# A nanobody against an Mrr restriction endonuclease domain

The starting design was a 114-residue nanobody (VHH), modelled against a Microbacteriaceae protein containing a type IV Mrr restriction endonuclease domain. The structures and binding effects described here were all computed, and none was measured. Numbering runs sequentially along each chain, rather than by an antibody scheme.

Target sequence: MNADTIVHTLDTAQLTYVTEDDLQAEILTALAEAGVEARREVRLSDDRSRIDLMAGRVGIEVKTDGGWADVIRQLTRYANCAEIDELVLVTTRTRHHHLPAVLGGKPVHLVSLIGGAL

Starting nanobody: DVQLQESGGGLVQAGGSLRLSCAASGSDSKFILMGWWRQAPGKEREFVARINSGGRKLLADSVKGRFTISIDSAENTLALQMNRLKPEDTAVYYCFAASLTIYWGQGTQVTVSS

The predicted pose of the binder on its target:
Amino acid sequence: MNADTIVHTLDTAQLTYVTEDDLQAEILTALAEAGVEARREVRLSDDRSRIDLMAGRVGIEVKTDGGWADVIRQLTRYANCAEIDELVLVTTRTRHHHLPAVLGGKPVHLVSLIGGAL
Amino acid sequence: DVQLQESGGGLVQAGGSLRLSCAASGSDSKFILMGWWRQAPGKEREFVARINSGGRKLLADSVKGRFTISIDSAENTLALQMNRLKPEDTAVYYCFAASLTIYWGQGTQVTVSS
Repeated sequence: MNADTIVHTLDTAQLTYVTEDDLQAEILTALAEAGVEARREVRLSDDRSRIDLMAGRVGIEVKTDGGWADVIRQLTRYANCAEIDELVLVTTRTRHHHLPAVLGGKPVHLVSLIGGAL
Repeated sequence: DVQLQESGGGLVQAGGSLRLSCAASGSDSKFILMGWWRQAPGKEREFVARINSGGRKLLADSVKGRFTISIDSAENTLALQMNRLKPEDTAVYYCFAASLTIYWGQGTQVTVSS
């Protein structure tokens, strides 16, 4: 399991949501349709972080709001956890589109839902 | 641990109706989203319908206008009302529910004869 499969699945999914919880449940369902098992609200090994979803060793964070700097700090904290090999940010905001491709030595991928009601 | 049990499948003539039900037992986990998938012989599993905890519904294009999804809060059951059934609706129908992960039912056979 790697992040490329997850990114492709979510880029082609028709996700619908009203809340962030709805979006996370829609993501969980889309991944399952592609044969990818995931879990929500996973506590990480640093004893203080909780990532929105984990699929194997790929961490998935969902943002429907929030500033770029806060997102970077959060993702960097997650990247420093040993169980994370790659990160995926799923965002509804254009301001998150200029993510660094690597944080904490680990790949970071972007899924943008801004035009994705299709 | 969560268990989902489907009921209401069976044999029906084209143009007829069936109502499927799905009851959840086990864990007291709150489900955010529940729904139905189906799998016909020799085909991949396909999405049919889902409903979230706020009542927002999504149905596959192939069943829009014919199927209705609902939750009966008094009976705490998920239902799928299937009207104007066609032979191509023949499949095993699976209930699913999402909370921290996805749970699946055992499936119930729906057969629509011409």

The nanobody lay across a helical, largely acidic face of the target. From CDR1, I32 rested on target D21 and A25, and L33 on A25 and E26. From CDR2, R50 formed a salt bridge with target E26, N52 hydrogen-bonded to D22, and R56 leaned on V18. Framework W37 covered target E33.

CDR3 reached from the helix to the following loop. Its F96 met target T29, and I102 sat against L28, T29 and A32, while S99, L100 and T101 made hydrogen bonds to target R40 and the A38 backbone. Each candidate was made from, and compared with, the best design so far, called the parent.

## I32Y

As a variant of the parent, I32Y was predicted to be an equally effective binder. This CDR1 tyrosine still lay against target D21 but no longer reached A25. The larger ring apparently fitted without adding anything, and isoleucine stayed.

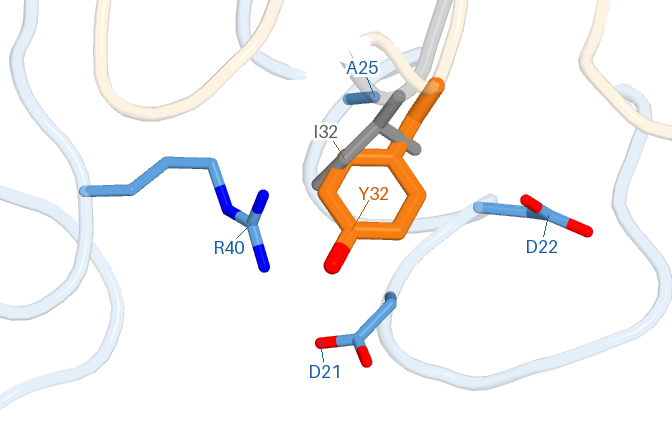
I32Y near target D21, D22, A25 and R40, with the old side chain gray, the new one orange and target residues blue. These views use one predicted model apiece and draw its polar contacts as dashes; the text counts only contacts that most of the models share.

## L33W and T101I

In the variant combining L33W and T101I, the computed interaction with the target was weakened. Before, CDR1's L33 had rested on target A25 and E26, and CDR3's T101 had hydrogen-bonded to the A38 backbone. The candidate could not be placed reliably, so there were no new contacts to read. Tryptophan may have been too bulky against the helix, but this pair could not separate the two effects. Neither change was kept.

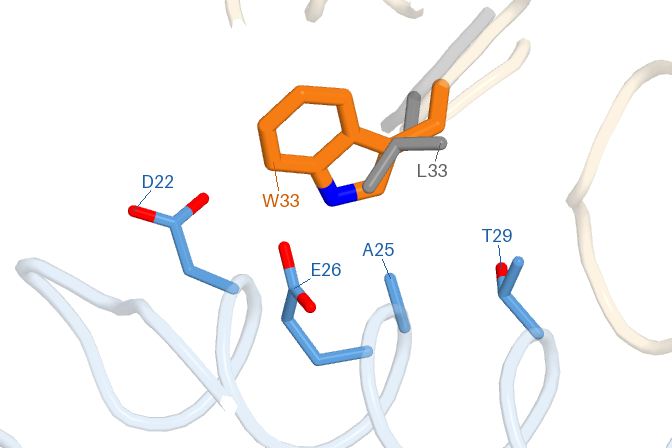
L33W with target D22, A25, E26 and T29.

## I102L

I102L seemed not to matter for predicted binding. Moving the branch point of this CDR3 side chain preserved contact with target L28 and T29 but gave up A32. Either aliphatic shape evidently suited the patch, and the parent stood.

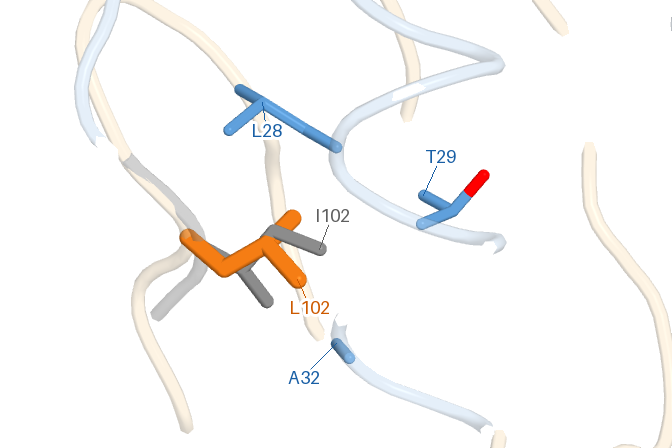
I102L beside target L28, T29 and A32.

## G54S

With G54S, the nanobody was predicted to bind more tightly. The CDR2 glycine had made no consistent contact, whereas serine hydrogen-bonded to target D22. A small hydroxyl is a natural partner for an exposed carboxylate, and the new bond was the likely source of the gain. This candidate became the parent.

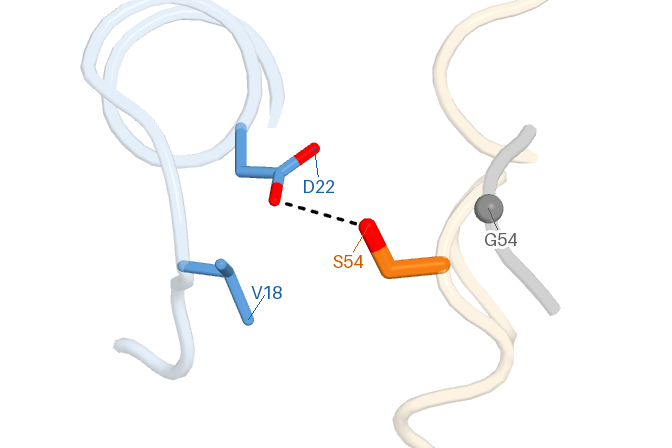
G54S with target V18 and D22.

## L100E

L100E made a weaker binder than its parent in the model. The main-chain hydrogen bond between this CDR3 position and target R40 survived, but leucine's packing against R40 and E41 disappeared. Glutamate found no salt bridge with R40 and may have been repelled by E41. The change was dropped.

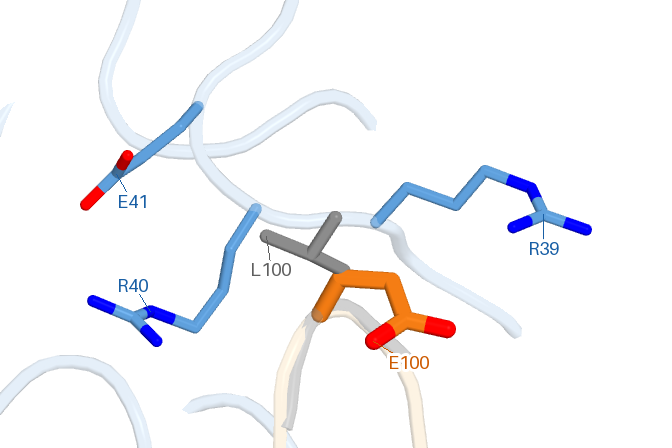
L100E beside target R39, R40 and E41.

## T101N

In the T101N variant, the predicted interaction was weakened. Threonine's hydrogen bond to the target A38 backbone was lost, and asparagine only grazed L28 and R39. The nanobody's neighbouring L100 also stopped packing on target R40. The amide seemed to offer nothing in return while unsettling this stretch of CDR3, so threonine remained.

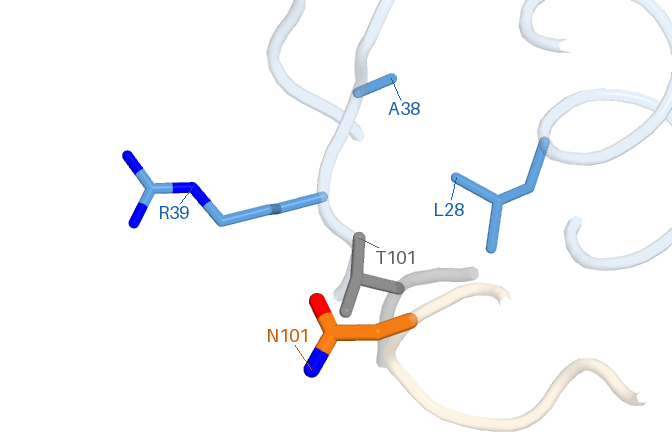
T101N among target L28, A38 and R39.

## I32L

I32L seemed to help binding in the model. Leucine lay against target D21 and A25, just as isoleucine had, so the contacts did not explain the gain. Its shape may simply have fitted the helix surface better than either isoleucine or tyrosine. It was carried forward with G54S.

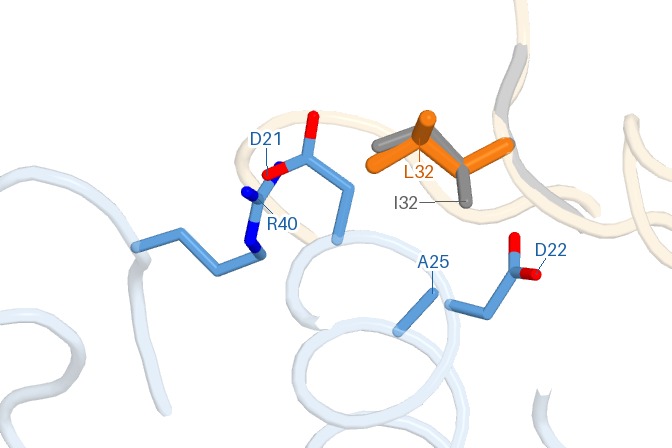
I32L near target D21, D22, A25 and R40.

## R50H

With R50H, the nanobody was expected to bind just as tightly. In this parent, the CDR2 arginine formed salt bridges with target E26 and E33 and hydrogen-bonded to the Q14 backbone. Histidine made only a hydrogen bond to E26, but framework F47 now settled against target E33, which may have offset the losses. Arginine was retained.

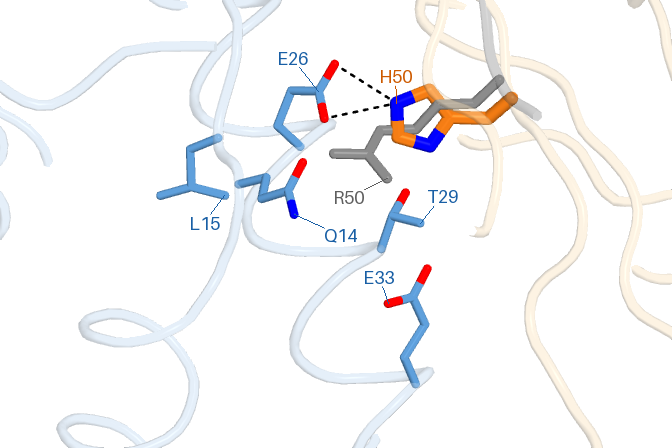
R50H with target Q14, L15, E26, T29 and E33.

## R50W

R50W was predicted to be a weaker binder than the parent. Tryptophan leaned on target E26 but reproduced neither the salt bridges nor the bond to Q14. A bulky, mostly nonpolar ring was probably a poor match for these carboxylates, and it was not kept.

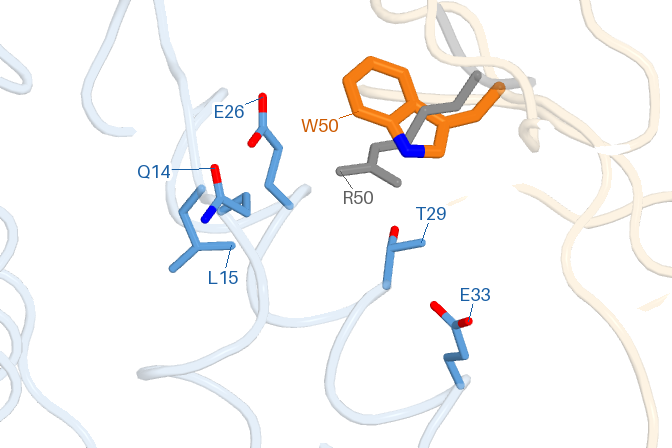
R50W with target Q14, L15, E26, T29 and E33.

## S53E

In the S53E variant, the modelled interaction was weakened. This CDR2 serine had just brushed target D22, and glutamate found no lasting partner. Farther away, the nanobody's W37 lost contact with target A32, and its R50 lost the salt bridge to E33. Repulsion from D22 may have nudged the whole nanobody. The parent stood.

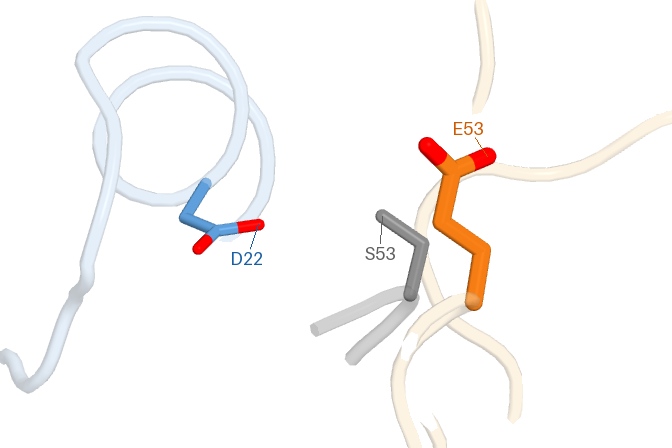
S53E near target D22.

## N52F

N52F seemed to make no difference to predicted binding. In this parent, the CDR2 asparagine was only lightly in touch with target T16, Y17, D22 and E26. Phenylalanine packed against D22 and E26, but the nanobody's R50 lost its salt bridge to target E33. There was apparently room for a ring, though no net benefit, so asparagine stayed.

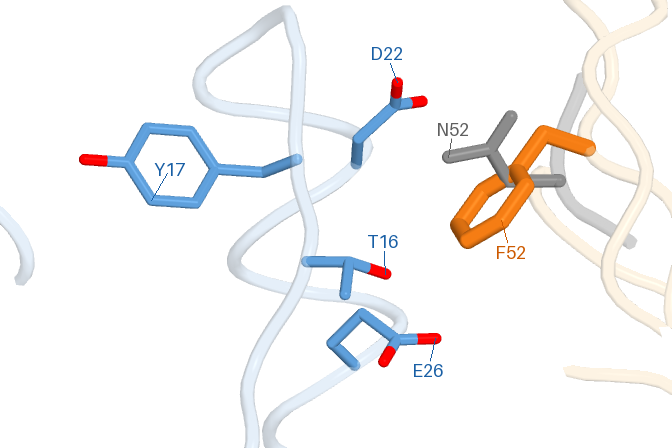
N52F among target T16, Y17, D22 and E26.

## R50Q

With R50Q, the nanobody appeared in the model to bind less tightly. Glutamine hydrogen-bonded to target E26 but gave up arginine's salt bridges and its bond to Q14. Histidine had made the same trade without penalty, so lost charge could not be the whole explanation. One difference was that glutamine brought no new contact between framework F47 and target E33. It was discarded.

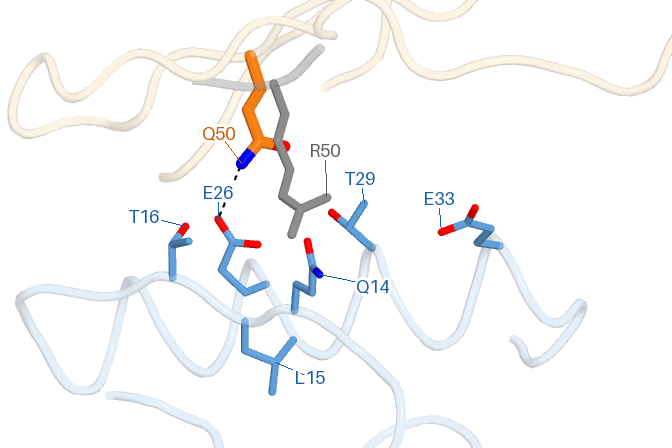
R50Q with target Q14, L15, T16, E26, T29 and E33.

## S99Y and T101I

Together, S99Y and T101I made a stronger predicted binder than the parent. In CDR3, Y99 kept the backbone hydrogen bond that serine had made to target R40, while I101 exchanged threonine's bond to A38 for packing against R39. Elsewhere, the nanobody's F47 came onto target E33 and its N52 hydrogen-bonded to E26.

Isoleucine plausibly suited the aliphatic stem of R39, but neither change was tested alone, so the credit belonged to the pair. The result also cast suspicion on L33W in the earlier pairing, although the parent had since changed. Both S99Y and T101I were carried forward.

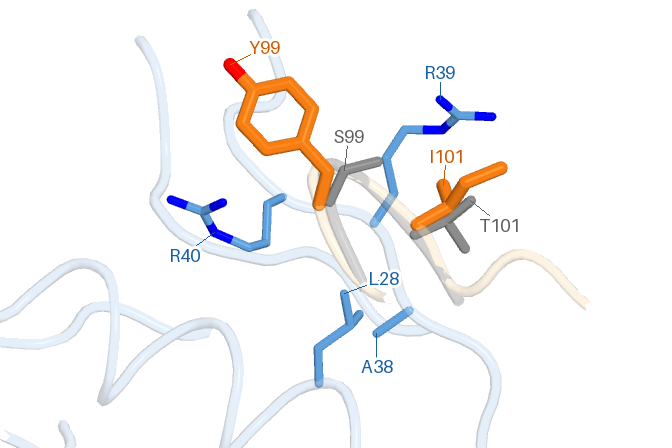
S99Y and T101I with target L28, A38, R39 and R40.

## D28N

In the D28N variant, the computed interaction was preserved. Neither side chain at this CDR1 position engaged the target consistently, so removing the charge had little to act on. The salt bridge from nanobody R50 to target E33 lapsed again without evident cost. The change was not adopted.

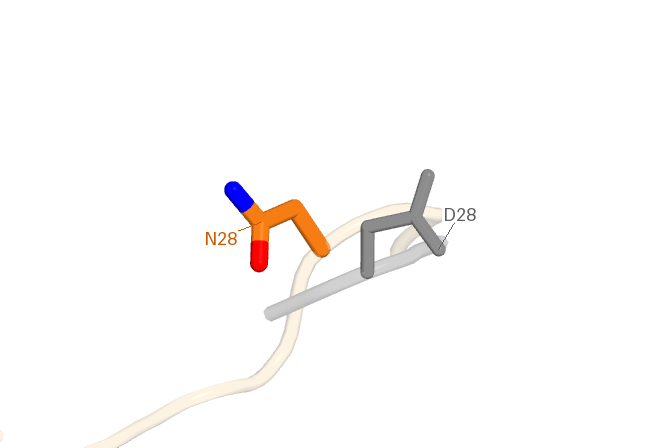
D28N, with no target residue close enough to be drawn.

## L100K

L100K seemed not to matter for predicted binding. Lysine kept the main-chain bond to target R40 and the packing on E41, and traded leucine's packing on R40 for a salt bridge to E41. Compared with glutamate, its long aliphatic stem and positive tip apparently suited this site, but only well enough to match leucine, which stayed.

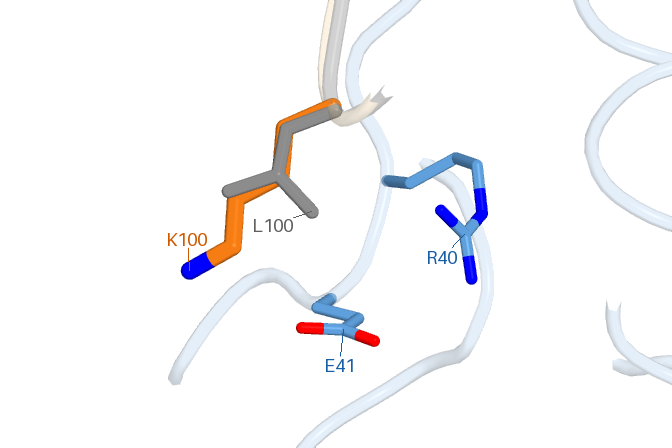
L100K beside target R40 and E41.

## R56H

With R56H, the nanobody was predicted to bind just as tightly. The CDR2 arginine had been resting on target T16, and histidine only skimmed T16, Y17 and V18. That contact probably contributed little, and the parent was retained.

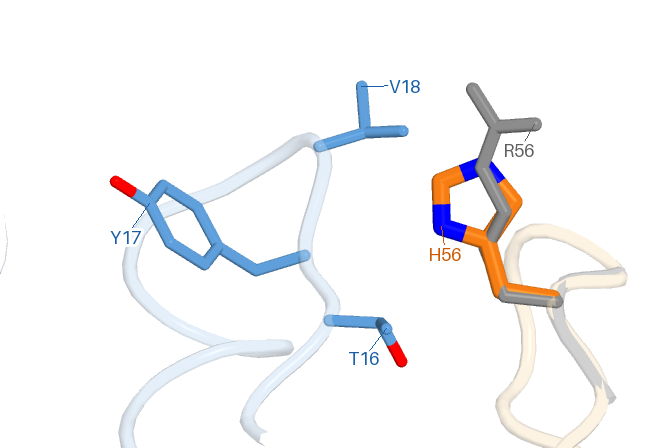
R56H near target T16, Y17 and V18.

## The resulting design

The best design carried I32L, G54S, S99Y and T101I. Its predicted binding was far better than that of the start, although confidence in the modelled interface was only moderate.

Final nanobody: DVQLQESGGGLVQAGGSLRLSCAASGSDSKFLLMGWWRQAPGKEREFVARINSSGRKLLADSVKGRFTISIDSAENTLALQMNRLKPEDTAVYYCFAAYLIIYWGQGTQVTVSS

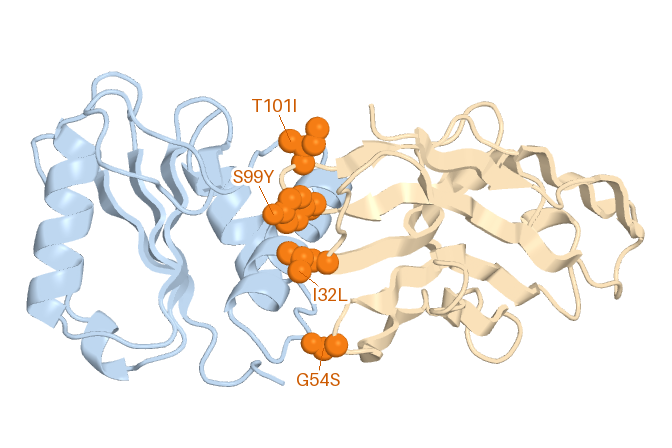
The whole final complex, with the target pale blue, the nanobody pale orange and the side chains that differ from the start as orange spheres.

## What this target wants from a binder

Along the target helix, the predictions favored aliphatic side chains. Leucine did best at nanobody position 32, against target D21 and A25. L33 covered target A25, E26 and T29, and either isoleucine or leucine served at 102, against L28. The nanobody's F96 added aromatic contact with target T29, as did W37 and F47 with E33, though these were never varied.

Facing the target's carboxylates, the predictions favored hydrogen-bond donors in CDR2. Serine at 54 paired with target D22, as did S53 in the final model. Arginine at 50 bridged to target E26 and E33, and of the replacements tried only histidine matched it. Position 52 accepted an amide or a ring, while 28 and 56 were indifferent to the changes tried.

At the target loop around R39 to E41, the predictions favored CDR3 backbone bonding to R40 supported by side-chain packing, with leucine or lysine at 100 and the Y99 and I101 pair. They argued against glutamate at 53 or 100, both near target acids, against tryptophan or glutamine at 50, against asparagine at 101 and, less certainly, against tryptophan at 33.